Student: The target is a molybdate transport system regulatory protein from Bacteroidota, possibly just one domain of it. The site spans helices and neighbouring strands and loops, and the binder is a nanobody.

Target sequence: MKKSTVKLKSKLWIEINGIKCFGPGPCTLLELIEETGSISQAAKKMNMSYKKAWEIVSRLNDVTGHQFVLSNTGGEHGGGSHISDKAKEMIRNYQHLQERLQGFLEREEGFIDI

Starting nanobody: QVQLVESGGGLVQAGDSLRLSCAASGRTSDFEASGWFRQALGKEREFVAVIFRDSDFTYYTDSVKGRFTISRDNAKNTVYLQMNSLKPEDTAVYYCARFSEIAGPGPQIAAYVDYWGQGTQVTVSS

Folding the sequences together gives this model.
């Protein structure tokens, strides 16, 4: 007789003033911008259009009033980018909350008895 | 290396239209966007409009929305600015720009420009 395995899944995103602006996608994009130094390269690694990456960053900036991605401005052959301290803080906080949420859900899996 | 050459400027009356062109020569595969800036006498250069290379996405500064249209012809490596309902306040030297990337709208958008054109004068008399 086969016994069912129950796994609890969740989606976590951040809304600021009622606007959805941060979640797994934006978090990964910012990490890849810091790693690669380039919005264009980060977007390519995610199979994301440059336009979509731009929209994500723009929404974050608009909603929060902070700049999440900064120009390296010293590039003579094309702009490079890095993430701001505010962006690094948001990534850390989001990932920490994700870990705590996942741990809670794992402890509660027995609540659904099938 | 990229060279950008603007054309189409001139003297017009308020309410008239002009179309600016910006022809690019050299390597063009490394840019993500093209745009227009302008500089009035005694003022800092300001952003006007941007268009992305691989989509029809456009973005405009507030003062030109509904009057100006940026467009491109990738086969000719040319970017255009159609300027309708011109006002004396639009008087400026207009500069074409290329970006390898931009993060979004904001006060630092000029810092992302990789290549500037030489500029073309637009003068709008009342």
């Amino acid at each position: 007789m086969k016994k069912s395995t129950v796994k609890l899944k969740s989606k976590l995103w951040i809304e600021i003033n009622g606007i959805k602006c941060f979640g797994p996608g934006p978090c990964t994009l910012l990490e890849l911008i810091e790693e690669t130094g380039s919005i264009s390269q980060a977007a390519k690694k995610m199979n994301m259009s440059y336009k979509k990456a731009w929209e994500i960053v723009s929404r974050l900036n608009d909603v929060t009033g902070h700049q999440f991605v900064l120009s390296n401005t010293g590039g003579e052959h094309g702009g490079g980018s890095h993430i701001s301290d505010k962006a690094k803080e948001m990534i850390r906080n989001y990932q920490h909350l994700q870990e705590r949420l996942q741990g809670f859900l794992e402890r509660e899996e027995g609540f659904i008895d099938i | 290396q990229v060279q950008l050459v603007e054309s189409g400027g001139g003297l017009v009356q308020a309410g008239d239209s002009l179309r600016l062109s910006c022809a690019a020569s050299g390597r063009t595969s490394d840019f993500e966007a093209s745009g227009w800036f302008r500089q009035a006498l005694g003022k800092e250069r300001e952003f006007v409009a941007v268009i992305f290379r691989d989509s029809d996405f456009t973005y405009y500064t507030d003062s030109v929305k509904g009057r100006f249209t940026i467009s491109r012809d990738n086969a000719k490596n040319t970017v255009y600015l159609q300027m309708n309902s011109l006002k004396p306040e639009d008087t400026a030297v207009y500069y074409c720009a290329r970006f390898s990337e931009i993060a979004g709208p904001g006060p630092q958008i000029a810092a992302y420009v990789d290549y500037w054109g030489q500029g073309t004068q637009v003068t709008v008399s009342s």

Tutor: Every structure and binding outcome here comes from computation, not measurement. Numbering runs sequentially along each chain, without an antibody scheme. Swaps are always in the binder, and the residues they touch are the target's.

Student: Binder Phe52, in CDR2, rests on target Tyr50, Lys51 and Trp54, and Ala103, in CDR3, on Val69. Does F52L with A103P impair binding?

Tutor: Yes, predicted binding is severely impaired, with no reliable pose. Leucine gives up an aromatic ring and proline constrains the loop; either could be responsible.

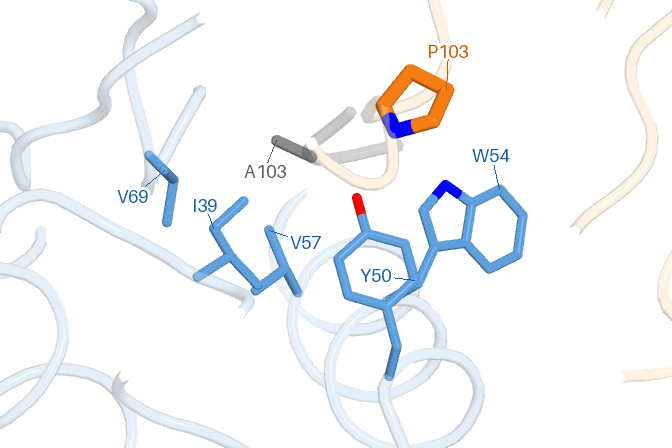
A103P overlaid on the earlier pose near target Trp54 and Val69, with the old side chain gray, the new one orange and target residues blue. These views use one predicted model apiece and draw its polar contacts as dashes; the text counts only contacts that most of the models share.

Student: Glu32, in CDR1, hydrogen-bonds to Ser40 and lies against Tyr50. Would E32N strengthen the grip?

Tutor: No, it weakens the predicted grip, and the pose becomes uncertain. The shorter, neutral side chain may reach Ser40 less well in this design.

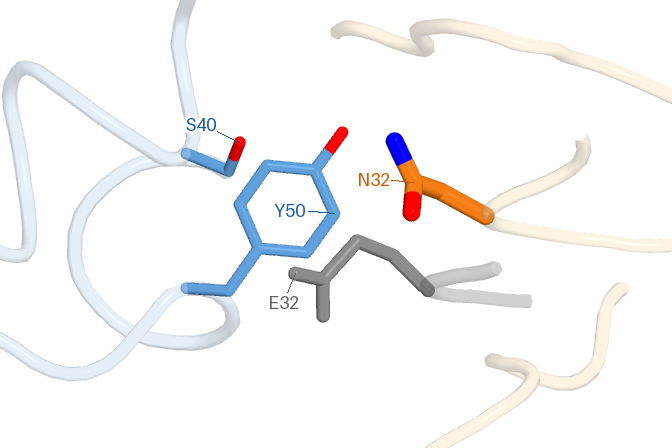
E32N beside target Ser40 and Tyr50.

Student: Phe57, in CDR2, shares Lys51 and Trp54 with Phe52. Glu101, in CDR3, hydrogen-bonds to Ser38, Ser81 and the backbone of Ile39 and Ser40. Explain what F52D, F57Y and E101K do together.

Tutor: They greatly impair modelled binding, and no convincing pose emerges. Lysine cannot accept hydrogen bonds as glutamate does, and aspartate puts charge against aromatic rings, but the effects cannot be separated.

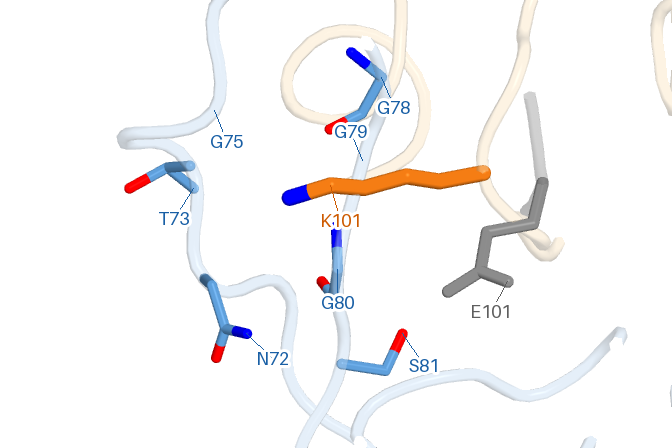
E101K overlaid on the earlier pose near target Gly79, Gly80 and Ser81.

Student: Back to Phe52 on the aromatic patch and Ala103 on Val69. Should F52Y with A103R go into affinity maturation?

Tutor: No; the pair is predicted to undermine binding badly, leaving no trustworthy pose. Either the added hydroxyl or the bulky arginine might crowd the interface.

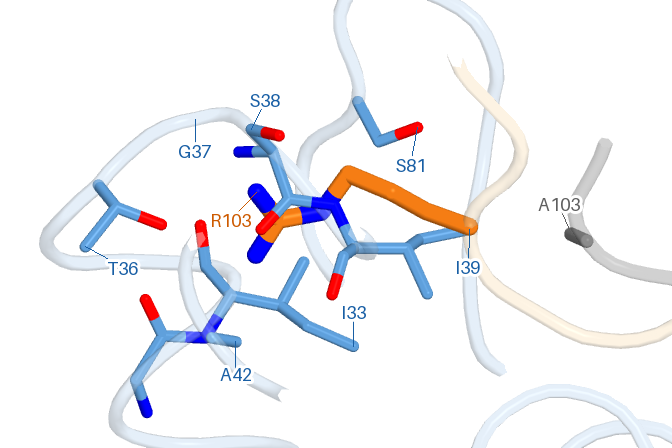
A103R overlaid on the earlier pose near target Ser38, Ile39 and Ser81.

Student: Tyr112, in CDR3, leans on Ser71. Does Y112R strengthen binding?

Tutor: No, computed binding gets far weaker, without a dependable pose. This lone swap suggests that the target's strand suits a broad ring better than a flexible, charged chain.

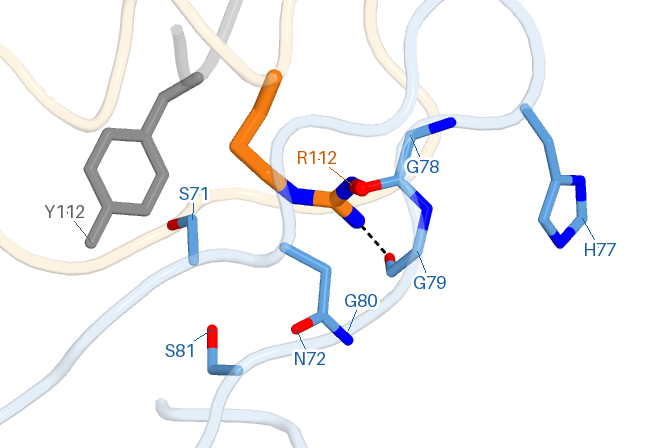
Y112R near target Ser71 and Asn72.

Student: Ile102 contacts Trp54 and hydrogen-bonds to Tyr50 through its own backbone, on the patch Phe52 also touches. Would F52Y with I102V make a stronger or weaker candidate?

Tutor: Much weaker, the prediction suggests, with the pose unresolved. Both swaps are conservative, so this patch may be sensitive to small changes in shape.

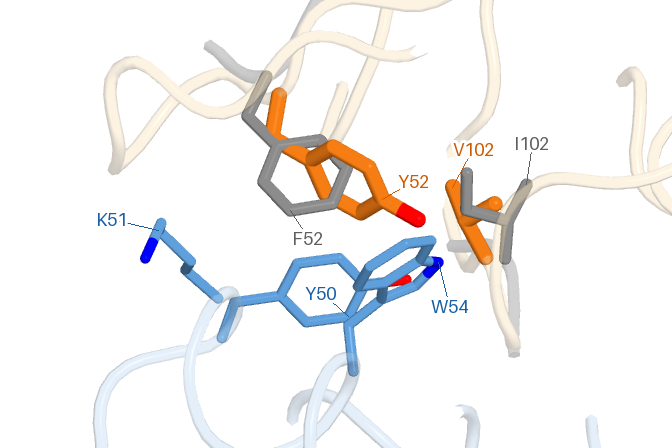
F52Y and I102V overlaid on the earlier pose near target Tyr50, Lys51 and Trp54.

Student: Pro105, in CDR3, sits against Trp54. Does P105R impair binding?

Tutor: No, it improves predicted binding and becomes the current lead. Arg105 keeps Trp54, reaches Ser58 and forms a salt bridge with Asp62, while binder Gly104 gains a backbone hydrogen bond to Trp54. Arginine probably suits the spot because its long stem lies along the helix and its charged tip meets an acid.

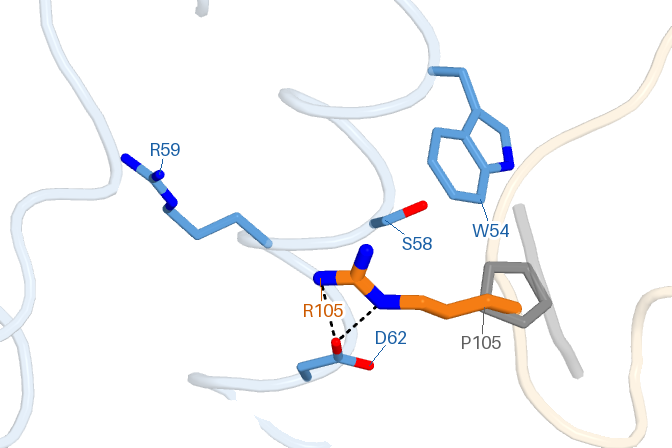
P105R with target Trp54, Ser58 and Asp62.

Student: In this lead, CDR3's Gln108 touches Gln67, and Tyr112 contacts Leu70 and Ser71 and hydrogen-bonds to the Val69 backbone. Would Q108E with Y112W strengthen the grip?

Tutor: No, predicted binding stays roughly where it was, so neither is kept. Glu108 still touches Gln67. Trp112 spreads over Ile39, Val69, Leu70, Ser71 and Ser81, but the hydrogen bond goes, as does binder Ala103's contact with Val69. The gains and losses may cancel.

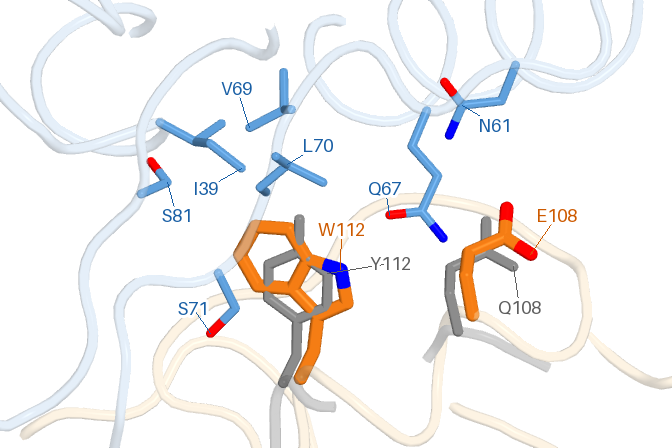
Q108E and Y112W with target Gln67, Val69, Leu70 and Ser71.

Student: Glu32 bonds to Ser40, CDR2's Ser55 has no lasting contact, and Gln108 touches Gln67. Explain what E32N, S55D and Q108E do together.

Tutor: They enhance modelled binding, and all three enter the current lead. Asn32 keeps Tyr50 but loses Ser40, Asp55 grazes Lys51, and Glu108 stays on Gln67. An acid near that lysine may help, though no swap is isolated. E32N hurt on its own in the starting design, so its effect may depend on context.

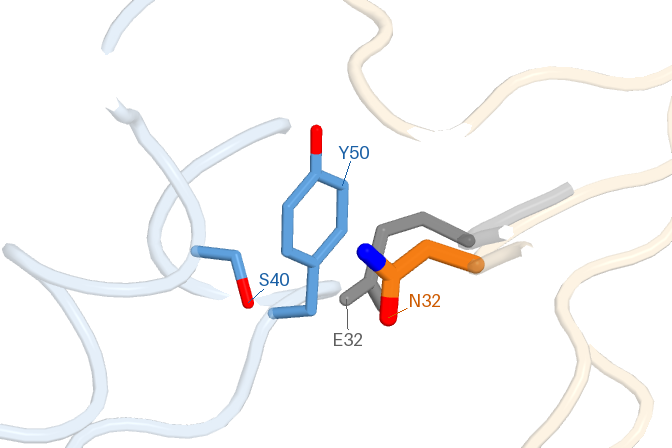
E32N near target Ser40 and Tyr50.

Student: Glu101 holds its network around Ser38, Arg105 pairs with Asp62, and CDR3's Asp114 touches Gly78. Should E101A, R105Q and D114A go into maturation?

Tutor: No; predicted binding collapses, and no credible pose remains. Alanine cannot make Glu101's side-chain hydrogen bonds, and glutamine cannot form a salt bridge. Both are plausible causes.

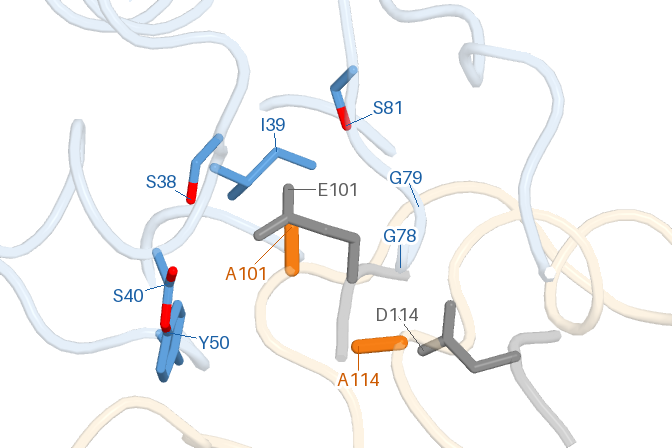
E101A and D114A near target Ser38, Ser40, Gly78 and Ser81.

Student: Phe57 lies on Lys51 and Trp54, and Asp114 on Gly78. Does F57Y with D114T strengthen binding?

Tutor: No, computed binding stays about the same, and the lead is unchanged. Tyr57 keeps both partners, Thr114 only brushes Gly78, and binder Phe52 loses Lys51. Apparently position 57 has room for a hydroxyl, and position 114 does not need its charge.

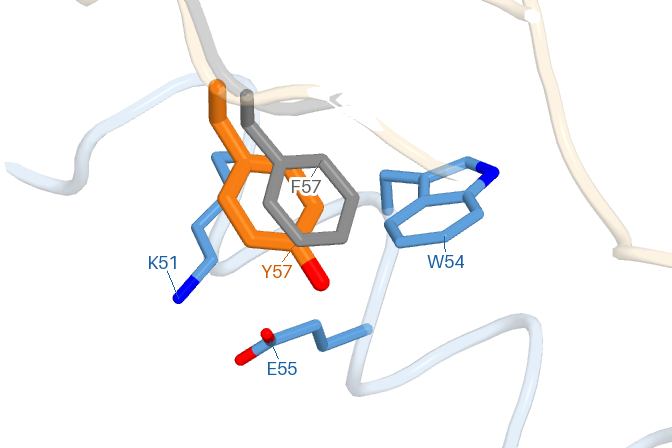
F57Y with target Lys51, Trp54 and Glu55.

Student: Phe57, the Gly104 backbone and Arg105 all meet target Trp54, with Arg105 also bridging to Asp62. Would F57Q, G104I and R105Q make a stronger or weaker candidate?

Tutor: Far weaker, as modelled, with no settled pose. The salt bridge is no longer possible, and isoleucine may not fit where glycine approaches the helix, but the blame cannot be assigned.

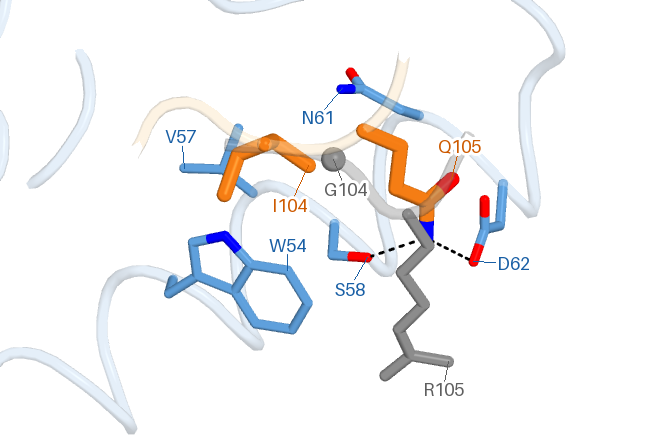
G104I and R105Q near target Trp54, Ser58 and Asp62.

Student: Take Phe57 on Lys51 and Trp54 again, and Tyr112 along Val69 to Ser71. Does F57S with Y112W impair binding?

Tutor: No, predicted binding improves, and both join the current lead. Ser57 just skims Lys51, while Trp112 covers Val69, Leu70 and Ser71. New hydrogen bonds link binder Asp54 to the Tyr50 backbone, the binder Thr58 backbone to Lys51, and Glu108 to Asn61, though those from Glu101 to Ser38 and from binder Ala111 to Ser71 go. A smaller residue at 57 may let CDR2 settle closer, but the credit belongs to the pair.

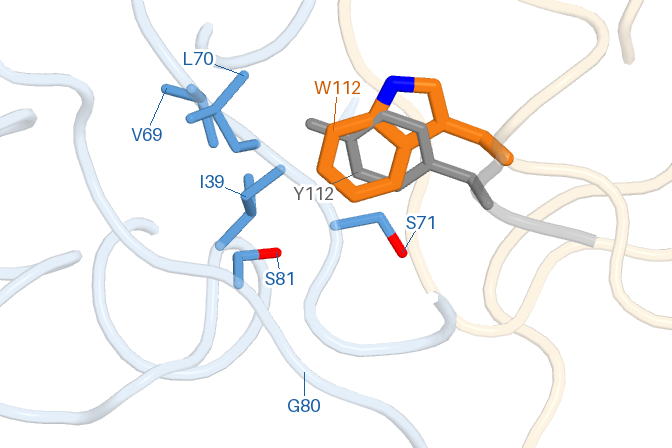
Y112W with target Val69, Leu70 and Ser71.

Student: Phe52 still contacts Tyr50, Lys51 and Trp54, and Gly104's backbone bonds to Trp54. Would F52R with G104A strengthen the grip?

Tutor: No, the predicted grip weakens sharply, and the placement is unreliable. Arginine would bring positive charge near Lys51, and even a methyl group might crowd position 104.

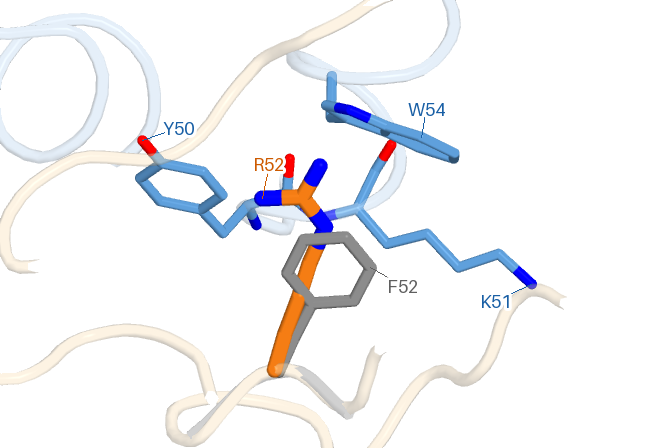
F52R overlaid on the earlier pose near target Tyr50, Lys51 and Trp54.

Student: Ser100, in CDR3, hardly reaches Tyr50. Ile102 rests on Tyr50 and Trp54 and has its backbone bond to Tyr50. Explain what S100H with I102V does.

Tutor: It enhances computed binding, giving a new lead. His100 remains marginal, and Val102 keeps the backbone bond and Trp54 but no longer rests on Tyr50. Binder Gly104 gains a backbone hydrogen bond to Ser58, although Glu108 nears the like-charged Asp62. The loop may seat better with less bulk. Valine's acceptance here also casts suspicion on F52Y in their earlier pairing.

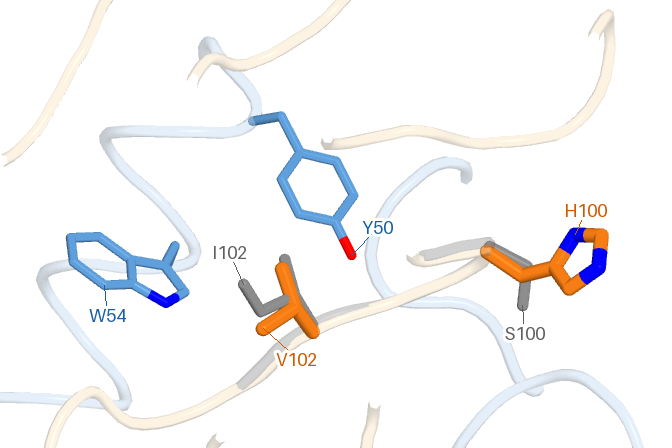
S100H and I102V with target Tyr50 and Trp54.

Student: Ala111, in CDR3, now makes no consistent contact. Should A111R go into maturation?

Tutor: It is optional; predicted binding seems unaffected, and the lead keeps alanine. Arg111 finds no steady partner either, which probably explains it. Glu108 is no longer close to Asp62, without evident benefit.

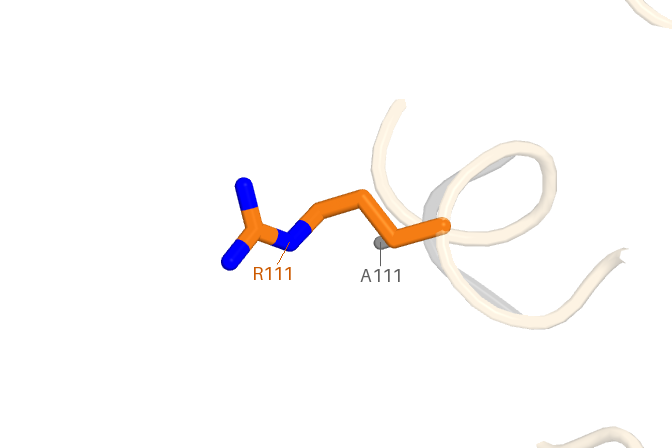
A111R, with no target residue close enough to be drawn.

Student: Phe52 holds its patch, and Glu101 now hydrogen-bonds to Ser38, Tyr50, Ser81 and the Ile39 and Ser40 backbone. Does F52Y with E101D strengthen binding?

Tutor: No, modelled binding gets much weaker, with no secure pose. Aspartate keeps the charge but may fall short of that network. F52Y also appears only in candidates that fare badly, so either could be the cause.

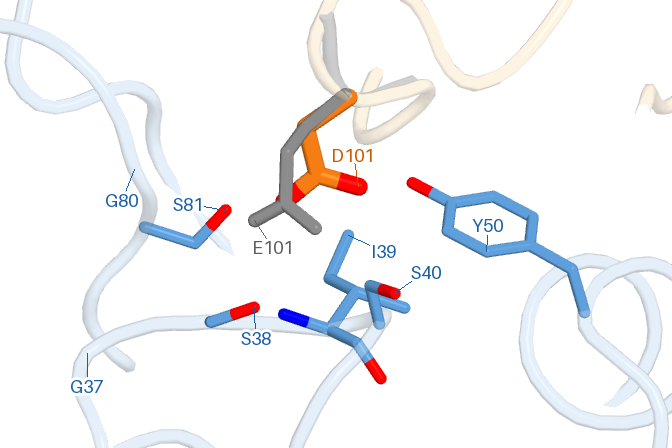
E101D overlaid on the earlier pose near target Ser38, Ile39, Ser40 and Ser81.

Student: Val102 touches Trp54 and bonds to Tyr50 through its backbone. Would V102M be a stronger or weaker candidate?

Tutor: Far weaker, by prediction. Met102 keeps both interactions, binder Trp112 gains Ile39, and Glu108 loses its bond to Asn61, so the contacts hardly explain a drop this large. Perhaps branched valine and isoleucine hold the loop in shape better than flexible methionine.

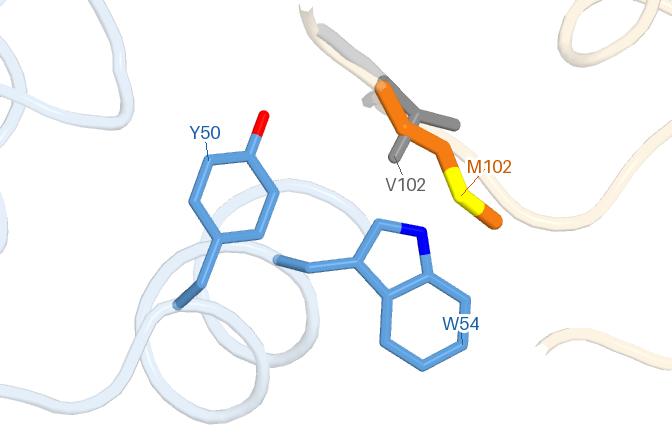
V102M with target Tyr50 and Trp54.

Student: Which design comes out best overall?

Tutor: The one carrying E32N, S55D, F57S, S100H, I102V, P105R, Q108E and Y112W. It is predicted to bind far better than the start, with a confidently modelled interface in which Asn32 hydrogen-bonds to target Ser40.

Its sequence: QVQLVESGGGLVQAGDSLRLSCAASGRTSDFNASGWFRQALGKEREFVAVIFRDDDSTYYTDSVKGRFTISRDNAKNTVYLQMNSLKPEDTAVYYCARFHEVAGRGPEIAAWVDYWGQGTQVTVSS

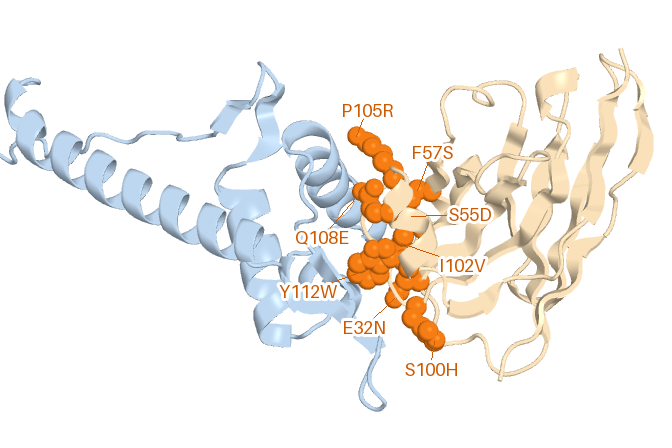
The final complex, with the target pale blue, the binder pale orange and side chains that differ from the start as orange spheres.

Student: So what does this target want from a binder?

Tutor: The predictions favor snug coverage of target Tyr50, Lys51 and Trp54, with phenylalanine at binder position 52 and a compact, branched residue at 102. Around that patch, they favor Glu101 accepting hydrogen bonds from the target's Ser38 to Ser40 stretch and Ser81, Arg105 reaching target Asp62, and an aromatic ring at 112 along the target's Val69 to Ser71 strand. Ala103 and Gly104 are best left small, so the loop can lie close to the target.

Binder positions 57, 111 and 114 look more forgiving, and Asn32 is supported only alongside other swaps. The clearest things to avoid are methionine at 102 and arginine at 112, each very costly alone in the predictions. Replacing Phe52, Glu101, Ala103, Gly104 or Arg105 also looks risky, though that evidence comes entirely from combined swaps.